Scientist: The surface to be covered lies on riboflavin synthase from Candidatus Bipolaricaulota, where a helix near the end of the chain and neighbouring loops present both nonpolar and charged side chains.

The target sequence is: MFTGIVRSVGRVGERSPHHLVVQAGELALPRGASLAVNGVCLTVTEANAGRAVMDLSAETVRRTTLGDLRPGDPVNLEPALRVGEELGGHLLLGHVDTVGKVAWIERRGEEVVVEIAFDPRFDLLLADKGSVGVDGISLTPFAVGEGTFRCAIVPYTWHQTNLSHRRGGERVNLEFDVLAKYVRTWRER

The starting 64-residue minibinder is: MKKSKEKLLVEAYMRLAEEAVEETYEKYGDKVKSDKDLKKAIEELFKSHDVIVKRFNKFVKENQ

Modelled complex:
């Protein structure tokens, strides 16, 4: 399980249809560890000297932005929550629900506002002041509706995640809050 | 071992989430007829989010 508090920004070393290699710096990532890469839960199969290798499934390549990664791309990294650590953001499983797109990014004083567009079939999974995972970042959406939402990004989050590398038109992984997924089933009762 | 501990953490959180969902269903579930009704119910459930996180963090501390 993950919290959406990004530990570091790594860099893609290599990406094939079946493997992803990231430059993870000083993160301790032993074989078998779970690592979220832009919000996608992967298992480390090999690690040495700041590099981590992970298998990619065909489903992961098809359903997430990981299939688009190229060498040098910045990626958000979060190791799985350890026993004794507190949940600092919200529950993220690292199971991407859909891919969204950065509609625009705008600086507003000390904050940056990001608008994200996504498939409106998922509109019911978002609410103002709720929680959403964006590339593995726990964010609080506002101005929710009609297949879009906004997030106000404080300077720390802007500088410590891949968001500062994003531009309008780029794709992002979205994971909606598990609480909203439960409530959605009520219409079928 | 590590995988087993992670599974226990997810299960604990999901149990607390289910309790919050059932409480919200008791208040709103029979009244949900439209997408607007569902959005209102989700907004009420998100008011419980901080409580769920606090109870989860307490669980983690007690099971170290």
């Amino acid at each position: 399980m993950f919290t959406g508090i990004v530990r570091s920004v790594g860099r893609v070393g290599e990406r094939s249809p079946h493997h992803l290699v990231v430059q993870a710096g000083e993160l301790a990532l032993p074989r078998g560890a779970s690592l979220a890469v832009n919000g996608v839960c992967l298992t480390v199969t090999e690690a040495n000297a700041g590099r981590a290798v992970m298998d990619l499934s065909a489903e992961t390549v098809r359903r997430t932005t990981l299939g688009d990664l190229r060498p040098g791309d910045p990626v958000n990294l979060e190791p799985a929550l350890r026993v004794g650590e507190e949940l600092g953001g919200h529950l993220l499983l690292g199971h991407v629900d859909t891919v969204g797109k950065v509609a625009w990014i705008e600086r507003r004083g000390e904050e940056v506002v990001v608008e994200i567009a996504f498939d409106p079939r998922f509109d019911l999974l978002l609410a103002d002041k709720g929680s959403v995972g964006v590339d593995g970042i726990s964010l609080t959406p506002f101005a929710v509706g009609e297949g879009t939402f906004r997030c106000a990004i404080v300077p720390y989050t802007w500088h410590q995640t891949n968001l500062s590398h994003r531009r309008g038109g780029e794709r992002v992984n979205l994971e909606f809050d598990v609480l909203a997924k439960y409530v959605r089933t009520w219409r079928e009762r | 071992m590590k995988k087993s501990k992670e599974k226990l953490l997810v299960e604990a959180y999901m149990r607390l989430a289910e309790e919050a969902v059932e409480e919200t269903y008791e208040k709103y579930g029979d009244k949900v007829k439209s997408d607007k009704d569902l959005k209102k119910a989700i907004e009420e459930l998100f008011k419980s989010h901080d409580v769920i996180v606090k109870r989860f963090n307490k669980f983690v501390k007690e099971n170290q």

Colleague: The structures and binding changes all come from a model's assessment of each variant's interface, so none is measured. The starting design has no reliable placement on the target.

Scientist: What do E6->R and V10->P do in the binder's first helix?

Colleague: Predicted affinity stays about level. P10 rests against target M1, while R6 finds no consistent partner. The starting design remains the current lead.

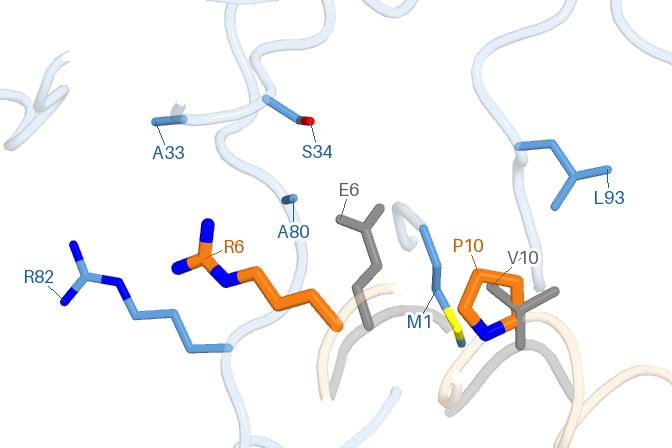
E6->R and V10->P near target M1, S34 and A80, with old side chains gray, new ones orange and target residues blue. Dashes in these pictures mark polar contacts in a single prediction; only those that persist from model to model count as bonds in the text.

Scientist: What about L38->Q and I42->L, in the second helix?

Colleague: Predicted affinity rises sharply. Q38 lies against target L124 and hydrogen-bonds to target R187, while L42 nestles among target L126, A127, A180 and V183. A polar link beside a nonpolar anchor plausibly settles the helix, though neither swap can be credited alone. Both carry forward in the current lead.

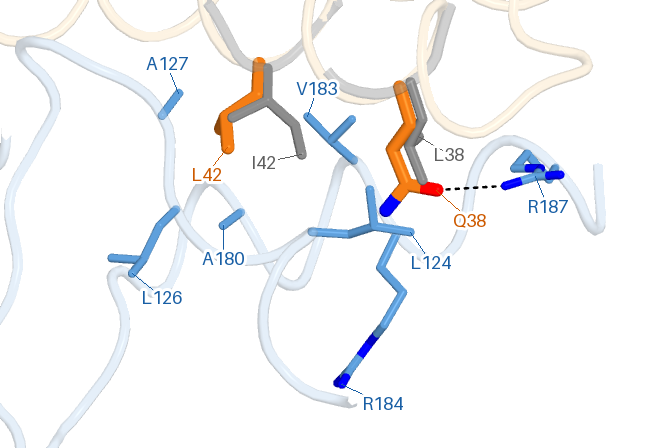
L38->Q and I42->L with target L124, A180, V183 and R187.

Scientist: How does that design respond to E6->L and T24->I?

Colleague: It is predicted to bind far more weakly. In the first helix, E6 only grazes target S34 and A80, and T24 leans on target W186. After the swaps the binder has no dependable position, so there are no new contacts to explain the loss.

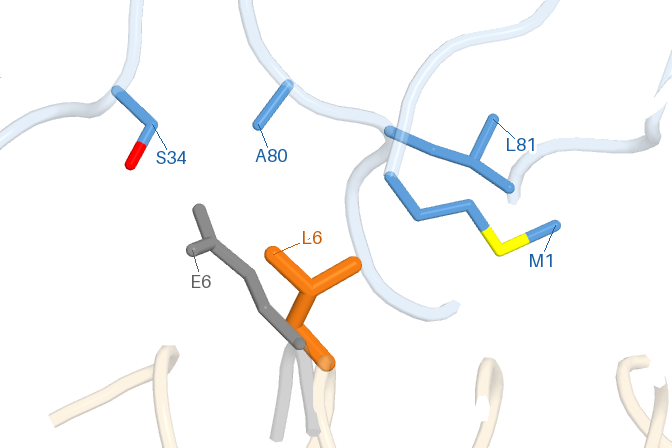
E6->L beside target M1, S34, A80 and L81.

Scientist: And L45->W with N57->V, both in the second helix?

Colleague: Predicted affinity falls steeply. L45 ordinarily meets target L179, while N57 touches target E86 and hydrogen-bonds to the backbone of target L87. The variant's placement is uncertain. Tryptophan may be too bulky, and valine's side chain cannot make that bond.

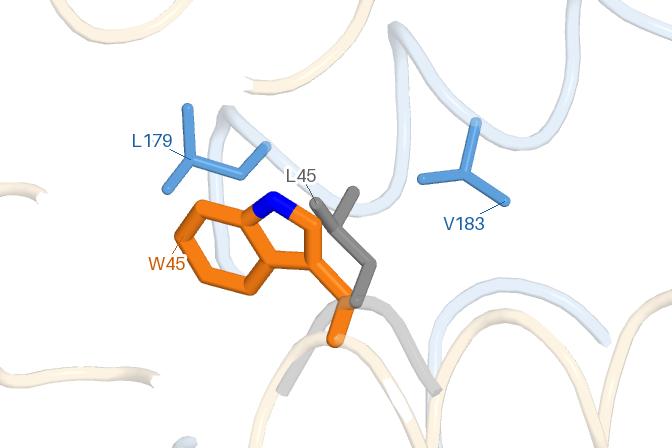
L45->W beside target L179 and V183.

Scientist: What happens with Y13->N and Y25->F?

Colleague: They are predicted to diminish binding greatly. These first-helix tyrosines cover separate patches, Y13 on target L87 and L91, and Y25 on target W186 and R189. The variant no longer docks reliably. Asparagine gives up a broad ring suited to leucines, a plausible cost, but the missing hydroxyl at 25 could matter too.

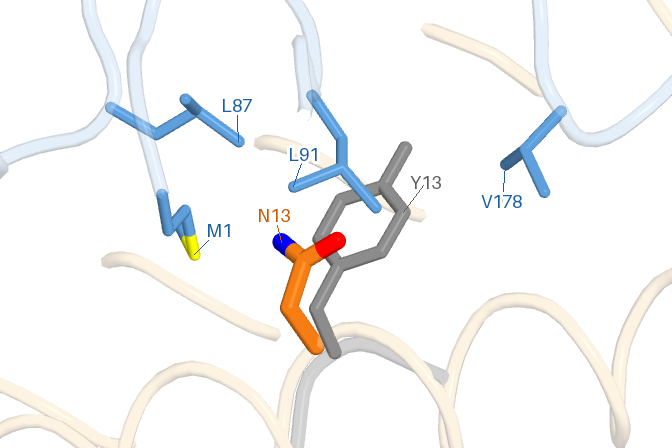
Y13->N among target M1, L87, L91 and V178.

Scientist: Suppose T24->I is paired with N57->S?

Colleague: Predicted affinity drops a long way. T24's contact with target W186 and N57's bond to target L87 give way to an unresolved arrangement. Serine may be too short to reach that backbone. T24->I has now appeared in two large losses, but never by itself.

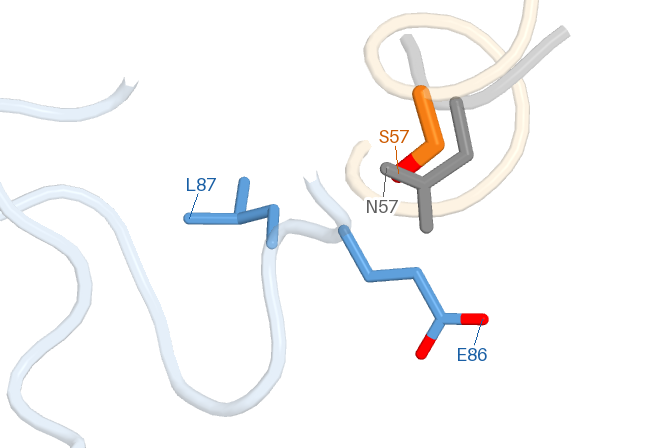
N57->S beside target E86 and L87.

Scientist: How do K33->W and F56->I fare?

Colleague: Much weaker binding is predicted. K33, in the loop between the binder's helices, bonds through its backbone to target R187. F56, in the second helix, sits against target M1, L81 and L87. Isoleucine may cover that nonpolar patch less well than a ring, but without a trustworthy structure for the variant the cause stays open.

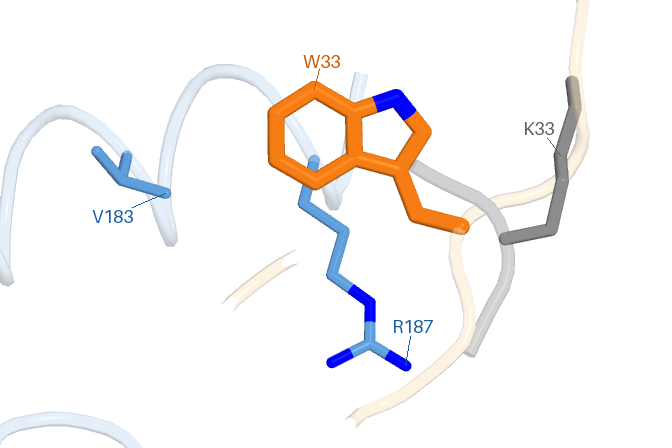
K33->W near target V183 and R187.

Scientist: What comes of the trial with Q38->E and N57->E?

Colleague: Predicted affinity falls. E38 forms salt bridges with target R184 and R187 but leaves target L124. E57 loses the backbone bond and merely brushes target L87. Binder L9, V32 and L42 also lose contact with target L81, R187 and L126, respectively. The new charge pairs apparently cannot offset all this.

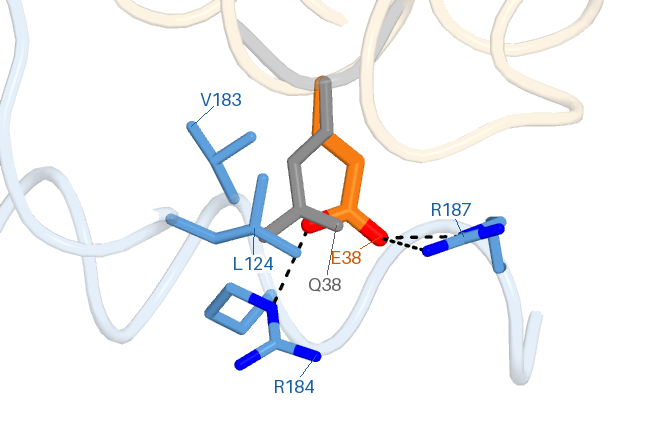
Q38->E with target L124, V183, R184 and R187.

Scientist: And A17->L together with N57->Y?

Colleague: The pair is predicted to diminish binding severely. A17, in the first helix, scarcely reaches target L179, and N57 holds the backbone of target L87. With larger side chains at both sites, the model cannot place the binder with confidence. Crowding is one possibility, and losing asparagine's bond is another.

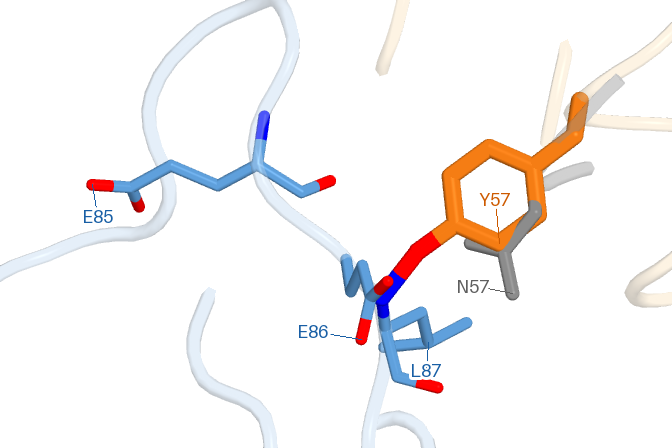
N57->Y beside target E85, E86 and L87.

Scientist: What about S34->W in the loop and A41->I in the second helix?

Colleague: There is a large fall in predicted affinity. Where S34 only skims target R187, W34 spreads over target V183, W186 and R187, and binder A17 gains target Y182. Yet I41 hardly meets target W186, which A41 fits against. Binder L9, Y25 and V32 also lose target L81, R189 and R187, respectively. The added bulk seems to displace existing packing.

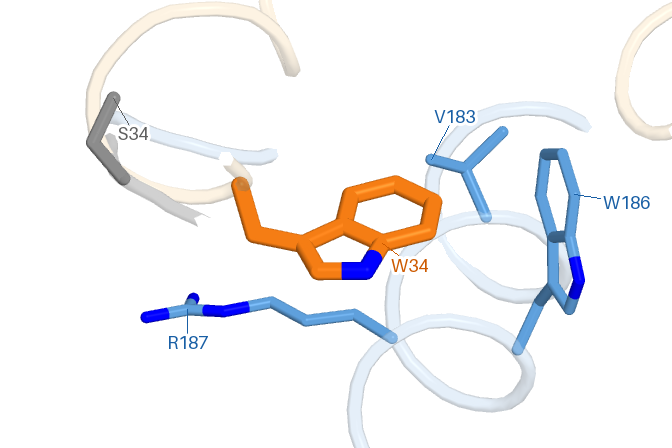
S34->W with target V183, W186 and R187.

Scientist: What do D35->N and E43->D do in the second helix?

Colleague: The binder is predicted to bind more weakly. N35 keeps D35's contact with target L124, but the salt bridge to target R187 becomes a hydrogen bond. Position 43 stays marginal near target A127, and binder L42 loses target L126. The missing charge at 35 is a reasonable suspect.

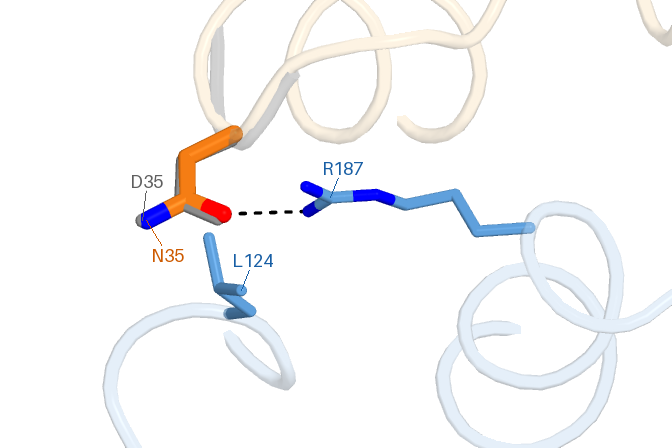
D35->N beside target L124 and R187.

Scientist: And M14->L with D35->Y?

Colleague: Predicted affinity declines. In the first helix, M14 spans target V178 and Y182, whereas the shorter, branched leucine reaches only V178. Y35 stays on target L124 without the salt bridge. Binder K33 loses its backbone bond to target R187, although Q38 gains target V183. This again suggests that an acid suits position 35, though the swaps' effects cannot be separated.

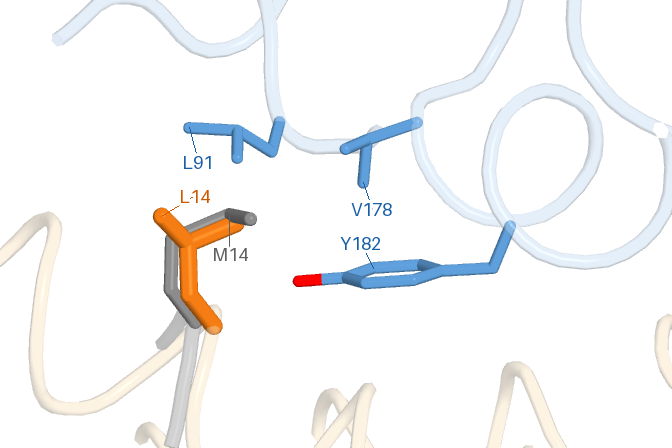
M14->L near target L91, V178 and Y182.

Scientist: How does the trial with F46->Y and V60->S turn out?

Colleague: It is predicted to boost binding greatly. Both sit in the second helix. Y46 keeps the ring's packing on target G130, D177 and L179, gives up A127, and adds hydrogen bonds to target D177 and the backbone of S131. Where V60 simply rests on target G84, S60 bonds to the backbones of target G84 and E85, including a backbone-to-backbone link with G84. Elsewhere, binder Q38 gains packing on target R187 and L42 loses target L126.

Each swap adds a hydroxyl within reach of polar groups, which probably explains the gain, though their shares are unknown. Both join Q38 and L42 in the current lead.

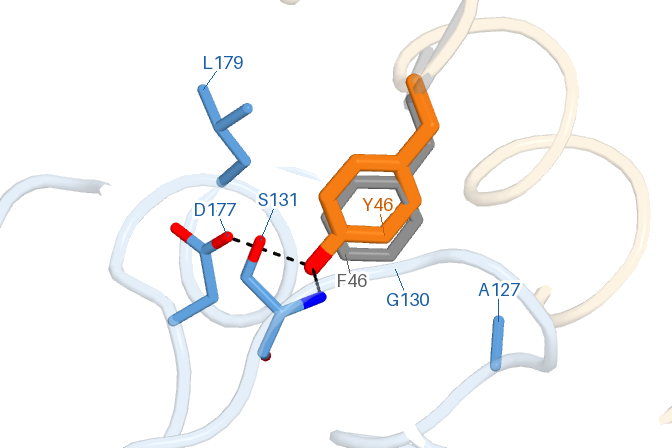
F46->Y among target A127, G130, S131, D177 and L179.

Scientist: From there, what do E6->Q and T24->V do?

Colleague: Predicted affinity is essentially unchanged. E6 is only just in reach of target S34, while Q6 bonds to the backbones of target M1 and L81. V24, close to threonine in size, keeps the contact with target W186. However, binder L9 loses target M1 and R82, and S60 loses its bond to target E85. Gains and losses may cancel, and the current lead stays.

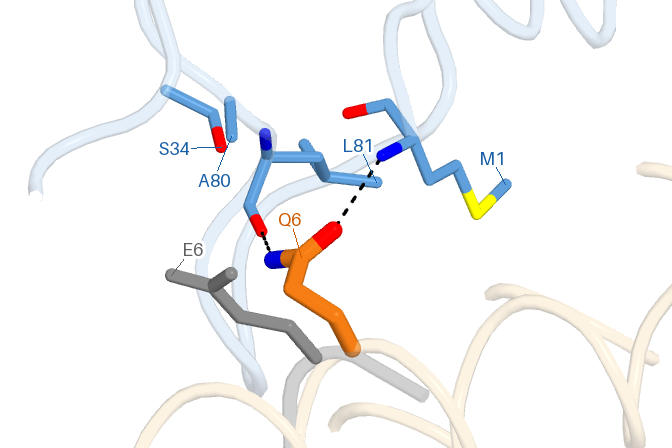
E6->Q beside target M1, S34, A80 and L81.

Scientist: What about E18->M and F56->Y?

Colleague: They are predicted to diminish binding. In the first helix, M18 still touches target Y182 but lacks E18's hydrogen bond to it. Y56 covers target M1, L81 and L87 as F56 does, and its hydroxyl gains no bond to the target. Binder L9 loses target M1 and L81, and Y46 loses its bond to target S131. A hydroxyl may offer little on so nonpolar a patch, though either swap could be responsible.

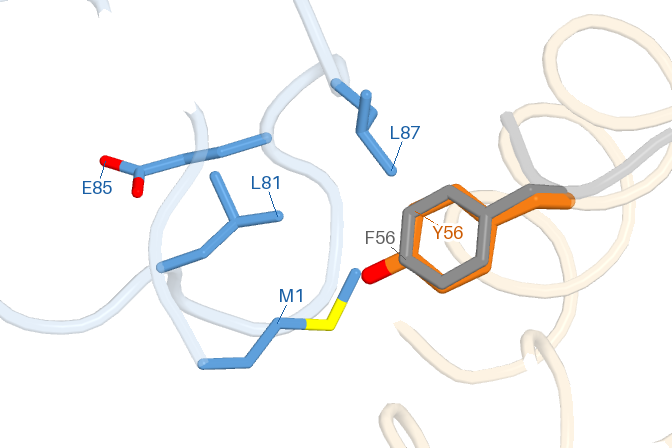
F56->Y with target M1, L81, E85 and L87.

Scientist: Which design comes out best overall?

Colleague: The one carrying L38->Q, I42->L, F46->Y and V60->S. It has a confidently modelled interface and is predicted to bind far more tightly than the start.

Its sequence is: MKKSKEKLLVEAYMRLAEEAVEETYEKYGDKVKSDKDQKKALEELYKSHDVIVKRFNKFSKENQ

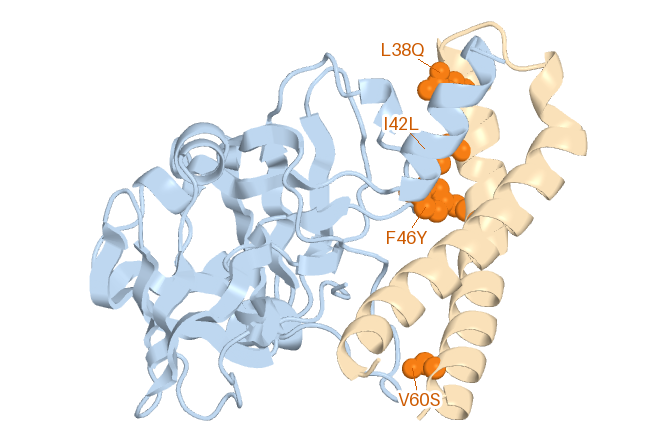
The whole final complex, with the target pale blue, the binder pale orange and side chains that differ from the start as orange spheres.

Scientist: So what does this target want from a binder?

Colleague: The predictions favor close nonpolar packing, with polar groups placed where they have partners. Binder L42 and L45 cover the patch around target L179, A180 and V183, and M14 spans target V178 and Y182. The rings of Y13 and F56 lie around target L87. Compact side chains fit against target W186: alanine at binder position 41, and threonine or valine at 24.

For polar links, they favor binder D35 and Q38 at target R187, E18 at target Y182, and Y46 at target D177 and S131. Binder N57 and S60 hold the backbone of the target loop from G84 to L87.

They discourage extra bulk at binder positions 17, 34, 41 and 45, removing the acid at 18 or 35, and replacing Y13, F56 or N57. Because the swaps come in pairs, each of these preferences is an inference. New salt bridges or broader contacts bring no predicted benefit here when established packing and bonds give way across the interface.